An antibody Fv against Nitrospina 8-oxo-dGTP diphosphatase

The Fv covers a largely charged surface of 8-oxo-dGTP diphosphatase from Nitrospina, where a helix bearing an exposed histidine lies among loops rich in acidic residues and dotted with arginines. All structures and binding effects described here are computed, and none has been tested experimentally.

Target sequence: MTDFSQNESLPVFVGAIVSDPDGRILCQLRDNKPGIQYPGYWTCSPGGHVEPGEPLTDAILRELHEEFEIEVDALQPLTTLRYTAADPEPPGVYNAFTAHLRTPVSEVRCNEGQKVDFFRPDAIRKLNVHPISLRFLDLFLTGKTEALS

Starting Fv: VH: DVQLQESGPSLVKPSQTLSLTCSVTGDYITNLIWSWIRKFPGNRLEYMGYVLTARHIYYNPSLKSRISITRDTSKNQYYLDLNSVTTEDTATYYCANWRLEYWGQGTLVTVSA VL: DIVLTQSPATLSVTPGNSVSLSCRASQSVNTYLHWYQQKSHESPRLLIKAASTRVSGIPSRFSGSGSGTDFTLSINSVETEDFGMYFCQQSESKNKTFGGGTKLEIK

Predicted structure:
Amino acid sequence: MTDFSQNESLPVFVGAIVSDPDGRILCQLRDNKPGIQYPGYWTCSPGGHVEPGEPLTDAILRELHEEFEIEVDALQPLTTLRYTAADPEPPGVYNAFTAHLRTPVSEVRCNEGQKVDFFRPDAIRKLNVHPISLRFLDLFLTGKTEALS
Amino acid sequence: DVQLQESGPSLVKPSQTLSLTCSVTGDYITNLIWSWIRKFPGNRLEYMGYVLTARHIYYNPSLKSRISITRDTSKNQYYLDLNSVTTEDTATYYCANWRLEYWGQGTLVTVSA
Amino acid sequence: DIVLTQSPATLSVTPGNSVSLSCRASQSVNTYLHWYQQKSHESPRLLIKAASTRVSGIPSRFSGSGSGTDFTLSINSVETEDFGMYFCQQSESKNKTFGGGTKLEIK
């Protein structure tokens, strides 16, 4: 149980933009319940908290397996965003990856959240997307990440 | 076309460690999640566990104190070690992917004095 | 563990007739129930995934149905190559489990 109010160490997160063979993006509709950040919003970079001592690539593969029971290939770092208590977004270090879905679309499970769906990038613009996920998606689509890794 | 092949001893003495290798061709071992399954005399199948990464491994609770599943990405192989075997561990051992779509041919391991 | 109970243990059939094999789960597995065939000296062969989805290359005489706790594999007009063992397997839990099998044999 980590106390984030002290701001002496930031929580570390991973997320992935996962593309299917048709170029659609895996998105998850977050639970619509009290006490979570951005309830009922979509995330198109699903993932979770990195465990102590856990390598980032292991963490994202674990989260994708736990949440969706999927396998991916072409896992690549995209970018890292750092937010502090001075920012409007929740404090943390958010590590984004890109990957390609290996699992048939029809076999993707929804073990967390309300549902899973695949959207073309232009359709995502019409959704209420978690702001950090939207930031990662924008960077992915514009190609501005080539200088960061 | 993913192919799997089990290798290892066909005879192991009680109290020893049973060690098997699965060699994977047609894909990189890092692209899929890999399992071990065994079939006892009398046609009972038992799922033994899977390896996702070096840190994220699942073991069947009935085997947890005796089992180790590891992989070597440089050899494109993954392994089963089962410690302290008894004659009740006599079975045909299969490697397979996590979705149990691709199976090796199986290898019979007999545990006897 | 989720226990899968297959019945009957042995099913004798004359080729050309149709059969149904039953798999009952001790708790709901939703649709995460799969069917395998295993002939003598062969590894298991996946026939049906997710209760009702036939795997590519599996003859259309095989079909699956059910959800929750009760599942059926149907074989219309059994052929001589169909004799062997049939297993159900659930993937609802991390600890995947198999049924005890149904032996399909010639009458």

Numbering is sequential along each chain. Antibody residues are marked heavy or light, and unmarked residues belong to the target. Each variant is made from the current lead, initially the starting Fv, and compared with it.

The first variant combines heavy p.Leu52Glu, heavy p.Arg55Glu and light p.Tyr32Trp. The leucine rests against Arg62 and His65, the arginine hydrogen-bonds to the Pro52 and Gly53 backbone, and the tyrosine bonds to Arg109. Predicted affinity falls sharply. No reliable pose emerges, though new carboxylates may be unwelcome on this acidic surface.

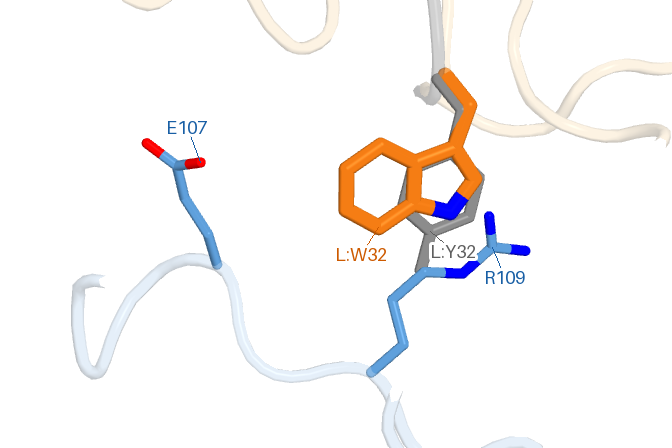
Light p.Tyr32Trp is overlaid on the lead's pose near Glu107 and Arg109, with the old side chain gray, the new orange and target residues blue. Here and below, any dashes link polar atoms that lie close in one sampled model; the text counts only contacts that most of the models share.

Heavy p.Thr53Lys, heavy p.Arg55Phe and light p.Glu92Asp alter residues that meet Asp58, the Gly53 loop and Arg109, respectively. This is a far poorer predicted binder. Its placement is uncertain, but phenylalanine cannot supply the arginine's hydrogen bonds, which may contribute.

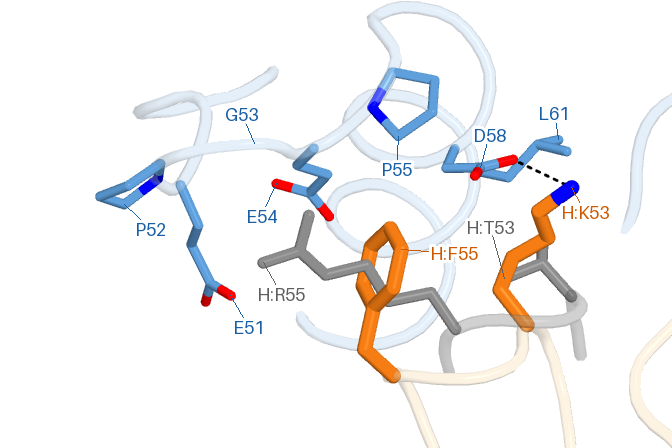
Heavy p.Arg55Phe and p.Thr53Lys appear with Gly53, Glu54 and Asp58.

Heavy p.Asp27Ser replaces a salt-bridge partner of Arg102, while heavy p.Arg55Val and light p.Tyr32Leu replace hydrogen-bond partners of the Gly53 loop and Arg109. Predicted affinity falls steeply. The complex cannot be modeled confidently, perhaps because several polar anchors disappear together.

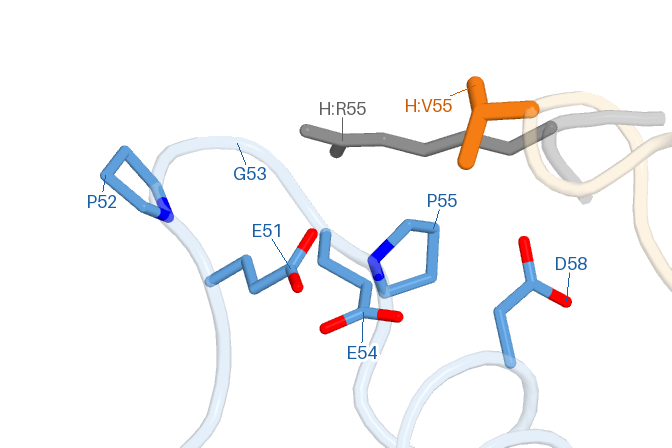
Heavy p.Arg55Val is shown with Pro52, Gly53 and Glu54.

Next come heavy p.Ile29Ser, p.Ile33Val and p.Tyr50Trp. Heavy Ile29 has no stable contact, heavy Ile33 touches His65 and Glu71, and heavy Tyr50 hydrogen-bonds to His65. Predicted affinity rises, and this becomes the current lead. Valine and tryptophan both lie against His65, the backbone bond to Glu71 survives, and serine grazes Asp73. Heavy Asn31 now reaches Leu61 and Val72, and heavy His56 bonds to His65. A closer fit around that histidine is plausible, although no mutation can be credited alone.

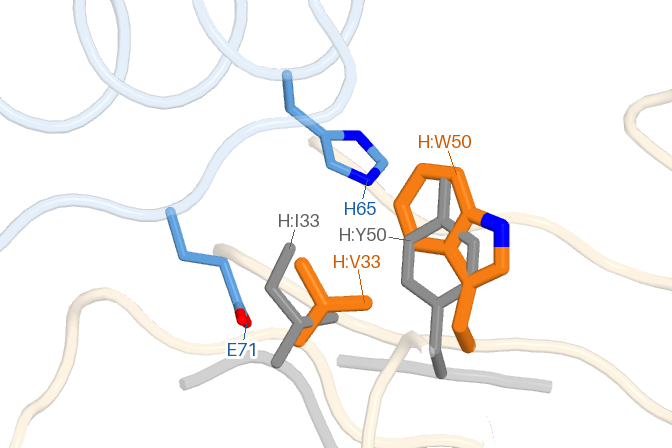
Heavy p.Ile33Val and p.Tyr50Trp appear with His65 and Glu71.

Heavy p.Ser29Pro and p.Asn31Asp change the serine near Asp73 and the asparagine that touches Leu61 and bonds to the Val72 backbone. The result is a much poorer predicted binder. Neither new residue holds a contact, and heavy Asp27 and heavy Leu32 lose Arg102, suggesting that proline's rigidity or the added charge displaces the loop.

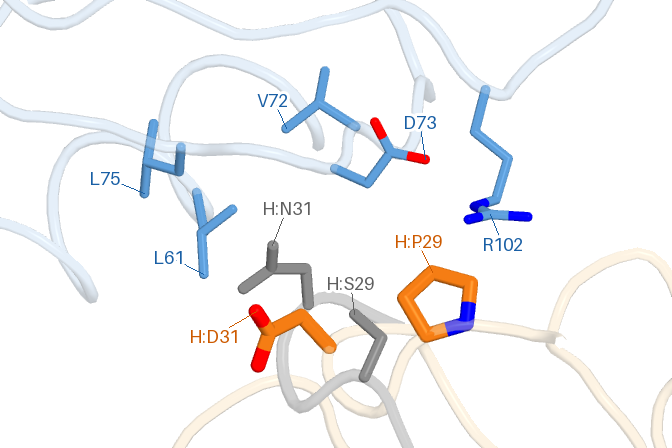
Heavy p.Asn31Asp and p.Ser29Pro are drawn with Leu61, Val72 and Asp73.

Heavy p.Arg55Tyr, at the Gly53 loop, accompanies light p.Tyr32Phe and p.Glu92Gln, both at residues touching Arg109. Predicted affinity falls. The new tyrosine bonds to Gly53 and touches Pro55, but the Pro52 bond is gone. Phenylalanine still meets Arg109, while glutamine keeps a backbone bond to it without the salt bridge. Either lost interaction might contribute.

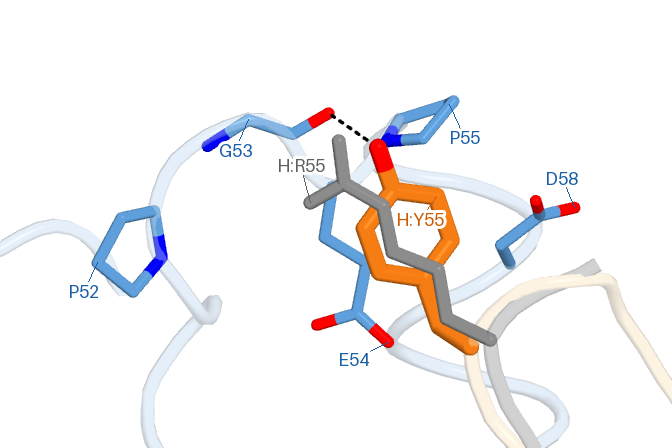
Heavy p.Arg55Tyr appears with Pro52, Gly53 and Pro55.

Heavy p.Asp27Trp, p.Thr53His and p.His56Ile replace the partners of Arg102, Asp58 and the helix face around His65, respectively. Predicted affinity falls a long way. With no dependable pose, added bulk and lost polar bonds remain only possible causes.

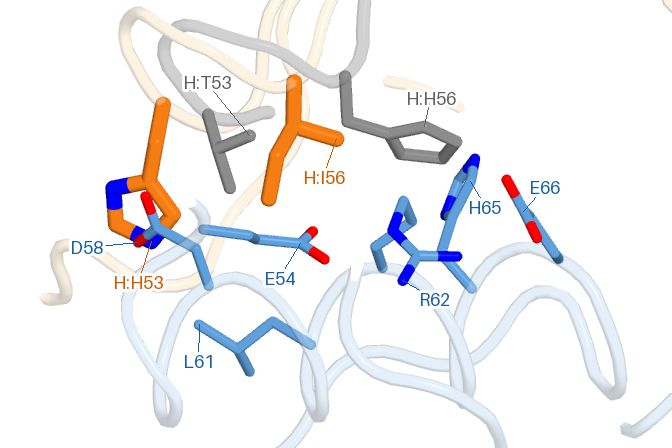
Heavy p.His56Ile and p.Thr53His are shown with Asp58, Arg62 and His65.

In heavy p.Asn31Tyr, p.Val33Ile and p.Trp98Leu, the outgoing asparagine meets Leu61 and Val72, the valine His65 and Glu71, and the tryptophan His65 and Glu69. The variant is a far poorer predicted binder and cannot be placed reliably. Since the starting Fv accommodates this isoleucine, the other mutations are likelier causes.

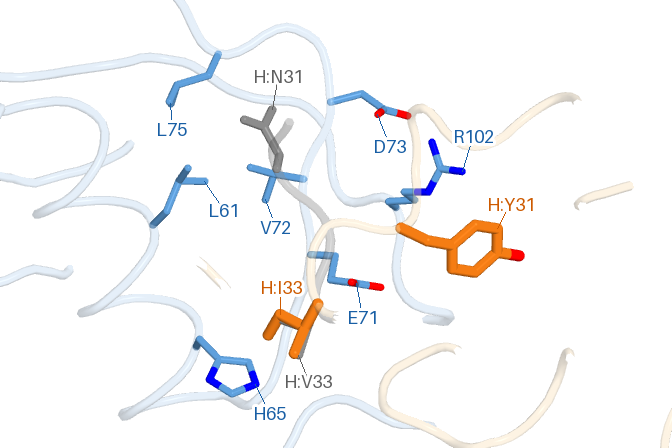
Heavy p.Asn31Tyr and p.Val33Ile are overlaid on the lead's pose near Leu61, His65 and Glu71.

Heavy p.Tyr28Ser changes a residue without lasting contacts, and heavy p.Leu32Met one lying against Glu71 and Arg102. The pair gives a better predicted binder and is carried forward. Methionine keeps both neighbors, and serine just brushes Arg102. Such similar contacts do not explain the gain.

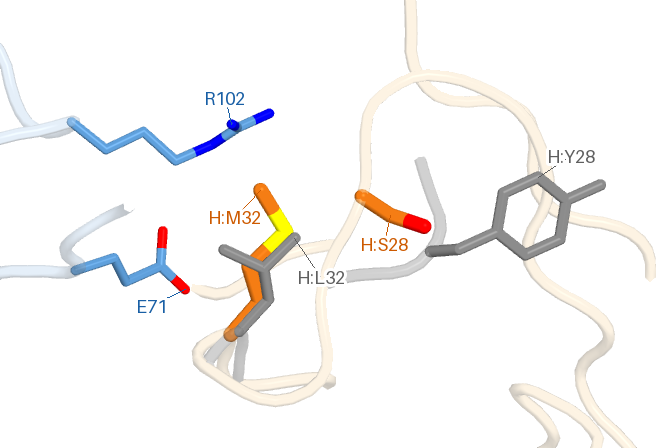
Heavy p.Leu32Met and p.Tyr28Ser appear with Glu71 and Arg102.

Heavy p.Val33Tyr and p.Trp50Thr both replace side chains resting on His65. Predicted affinity falls greatly, and no trustworthy pose results. The small and large residues beside this histidine apparently cannot trade places.

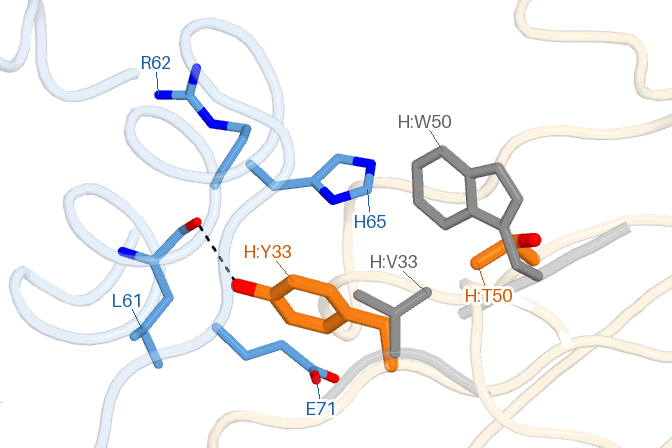
Heavy p.Val33Tyr and p.Trp50Thr are drawn with His65 and Glu71.

Heavy p.Ile57Ala, at a position without steady contact, is paired with light p.Glu92Gln, at the salt bridge to Arg109. This is a poorer predicted binder. Glutamine scarcely reaches Arg109, and heavy His56 loses His65. The alanine makes no contact, but may support the adjacent heavy His56 less well.

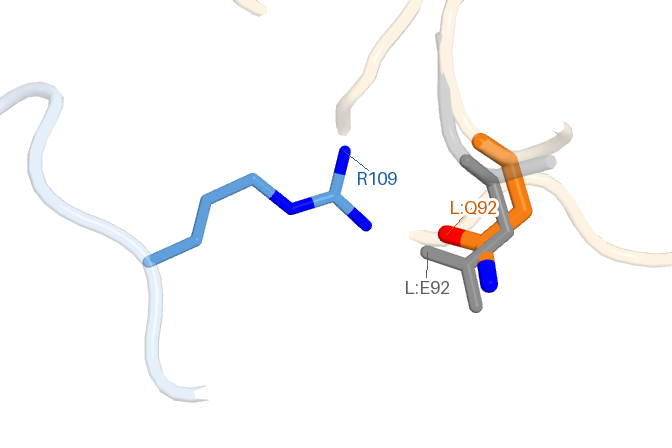
Light p.Glu92Gln is shown with Arg109.

Heavy p.Val33Arg and p.Trp98Ser alter neighbors of His65, while light p.Lys49Arg alters a salt-bridge partner of Glu107. Predicted affinity falls markedly. The arginines bond to His65 and Glu107, respectively, and serine to Glu71, but heavy Arg99 loses its bond to the Glu69 backbone. New polar bonds seem unable to replace the tryptophan's broad cover of His65 and Glu69.

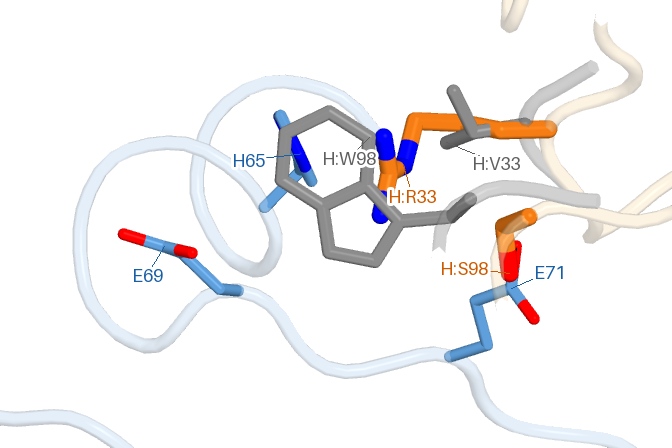
Heavy p.Val33Arg and p.Trp98Ser appear with His65, Glu69 and Glu71.

Heavy p.Ala54Glu changes a residue with no regular partner, and light p.Glu92Gln again changes the glutamate paired with Arg109. Predicted affinity is essentially unchanged, and the current lead stays. The new glutamate finds no partner and glutamine only skims Arg109, so that salt bridge looks dispensable.

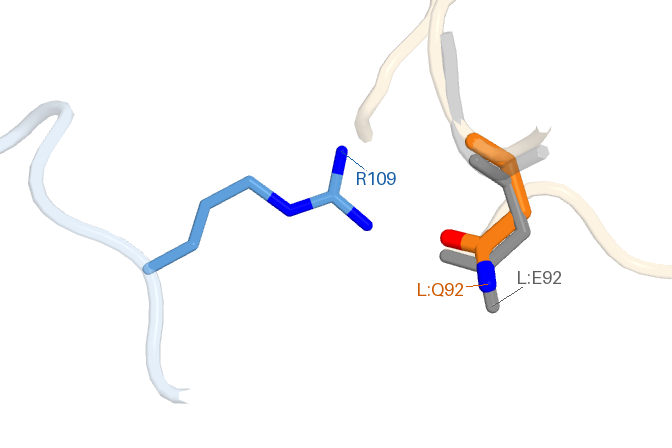
Light p.Glu92Gln is drawn beside Arg109.

Heavy p.Thr30Glu and p.Tyr58Gly, both at positions lacking stable contacts, join light p.Glu92Gln at the Arg109 salt bridge. Predicted affinity rises, making this the current lead. Neither new heavy residue engages the target, and glutamine keeps its backbone bond to Arg109. Elsewhere, light Lys94 settles against His65 and Glu69, and heavy Glu101 no longer lies near the like-charged Glu107. Heavy Arg99 gains Pro104 but gives up its Glu69 bond and Glu107 salt bridge. The benefit may come from this broader resettling.

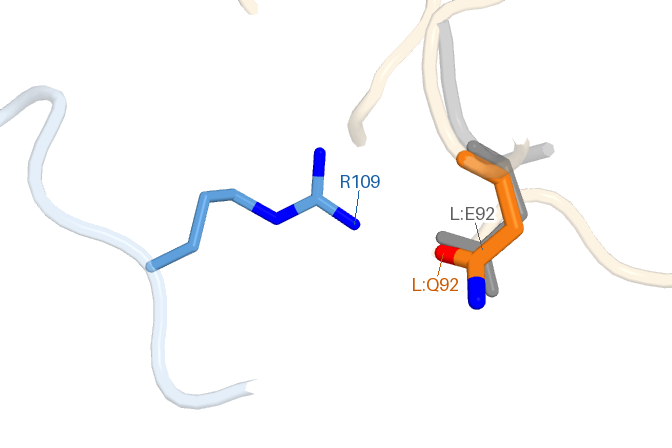
Light p.Glu92Gln appears with Arg109.

Heavy p.Asn31Ser, light p.Gln92Asn and light p.Lys94Arg change an asparagine on Leu61, a glutamine bonded to Arg109 and a lysine spanning His65, Glu66 and Glu69. Predicted affinity holds about level, and the mutations are not kept. Serine bonds to the Val72 backbone, asparagine retains Arg109, and arginine holds only Glu66. Heavy Arg99 regains its salt bridge while heavy Val33 loses its Glu71 bond, so gains and losses may cancel.

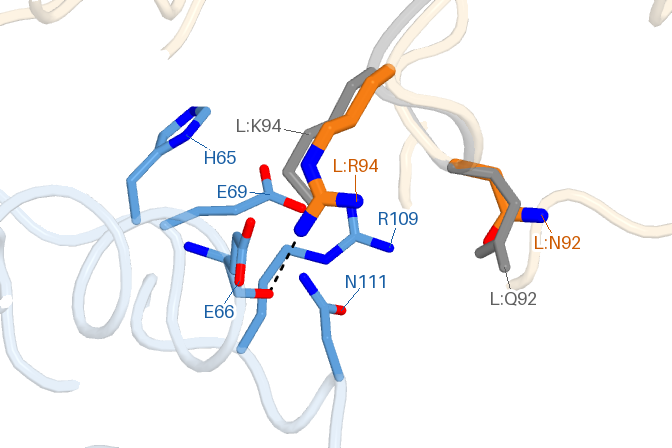
Light p.Lys94Arg and p.Gln92Asn are shown with Glu66, Glu69 and Arg109.

The best design overall carries heavy p.Tyr28Ser, p.Ile29Ser, p.Thr30Glu, p.Leu32Met, p.Ile33Val, p.Tyr50Trp and p.Tyr58Gly, with light p.Glu92Gln. It is a far better predicted binder than the starting Fv, and its interface is modeled with confidence.

Final Fv: VH: DVQLQESGPSLVKPSQTLSLTCSVTGDSSENMVWSWIRKFPGNRLEYMGWVLTARHIGYNPSLKSRISITRDTSKNQYYLDLNSVTTEDTATYYCANWRLEYWGQGTLVTVSA VL: DIVLTQSPATLSVTPGNSVSLSCRASQSVNTYLHWYQQKSHESPRLLIKAASTRVSGIPSRFSGSGSGTDFTLSINSVETEDFGMYFCQQSQSKNKTFGGGTKLEIK

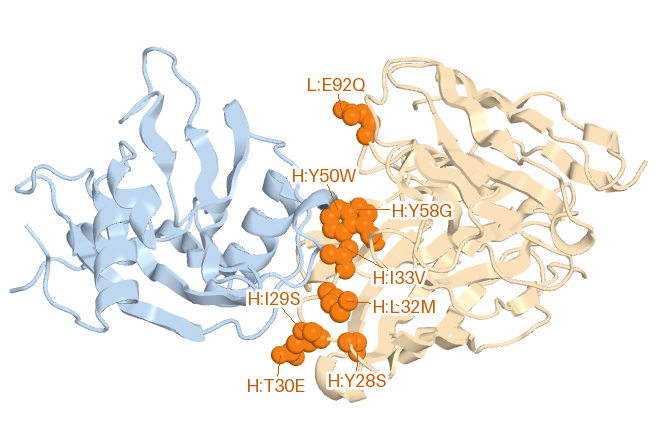
The final complex shows the target in pale blue and the Fv in pale orange, with mutated side chains as orange spheres.

The predictions favor enclosing His65 with a compact aliphatic residue at heavy 33, large aromatics at heavy 50 and 98, and a hydrogen-bonding histidine at heavy 56. Around this center they favor polar partners: heavy Arg55 for the Gly53 loop, heavy Asp27 for Arg102, light Lys49 for Glu107, light Tyr32 for Arg109, and a basic residue at light 94 for Glu66. Heavy 31 suits a small, neutral polar side chain and heavy 32 a flexible hydrophobic one, while light 92 need not be charged.

They disfavor replacing heavy Arg55, shrinking either tryptophan, putting tyrosine or arginine at heavy 33, and combining heavy Pro29 with heavy Asp31. Because every variant carries several mutations, each of these preferences remains an inference.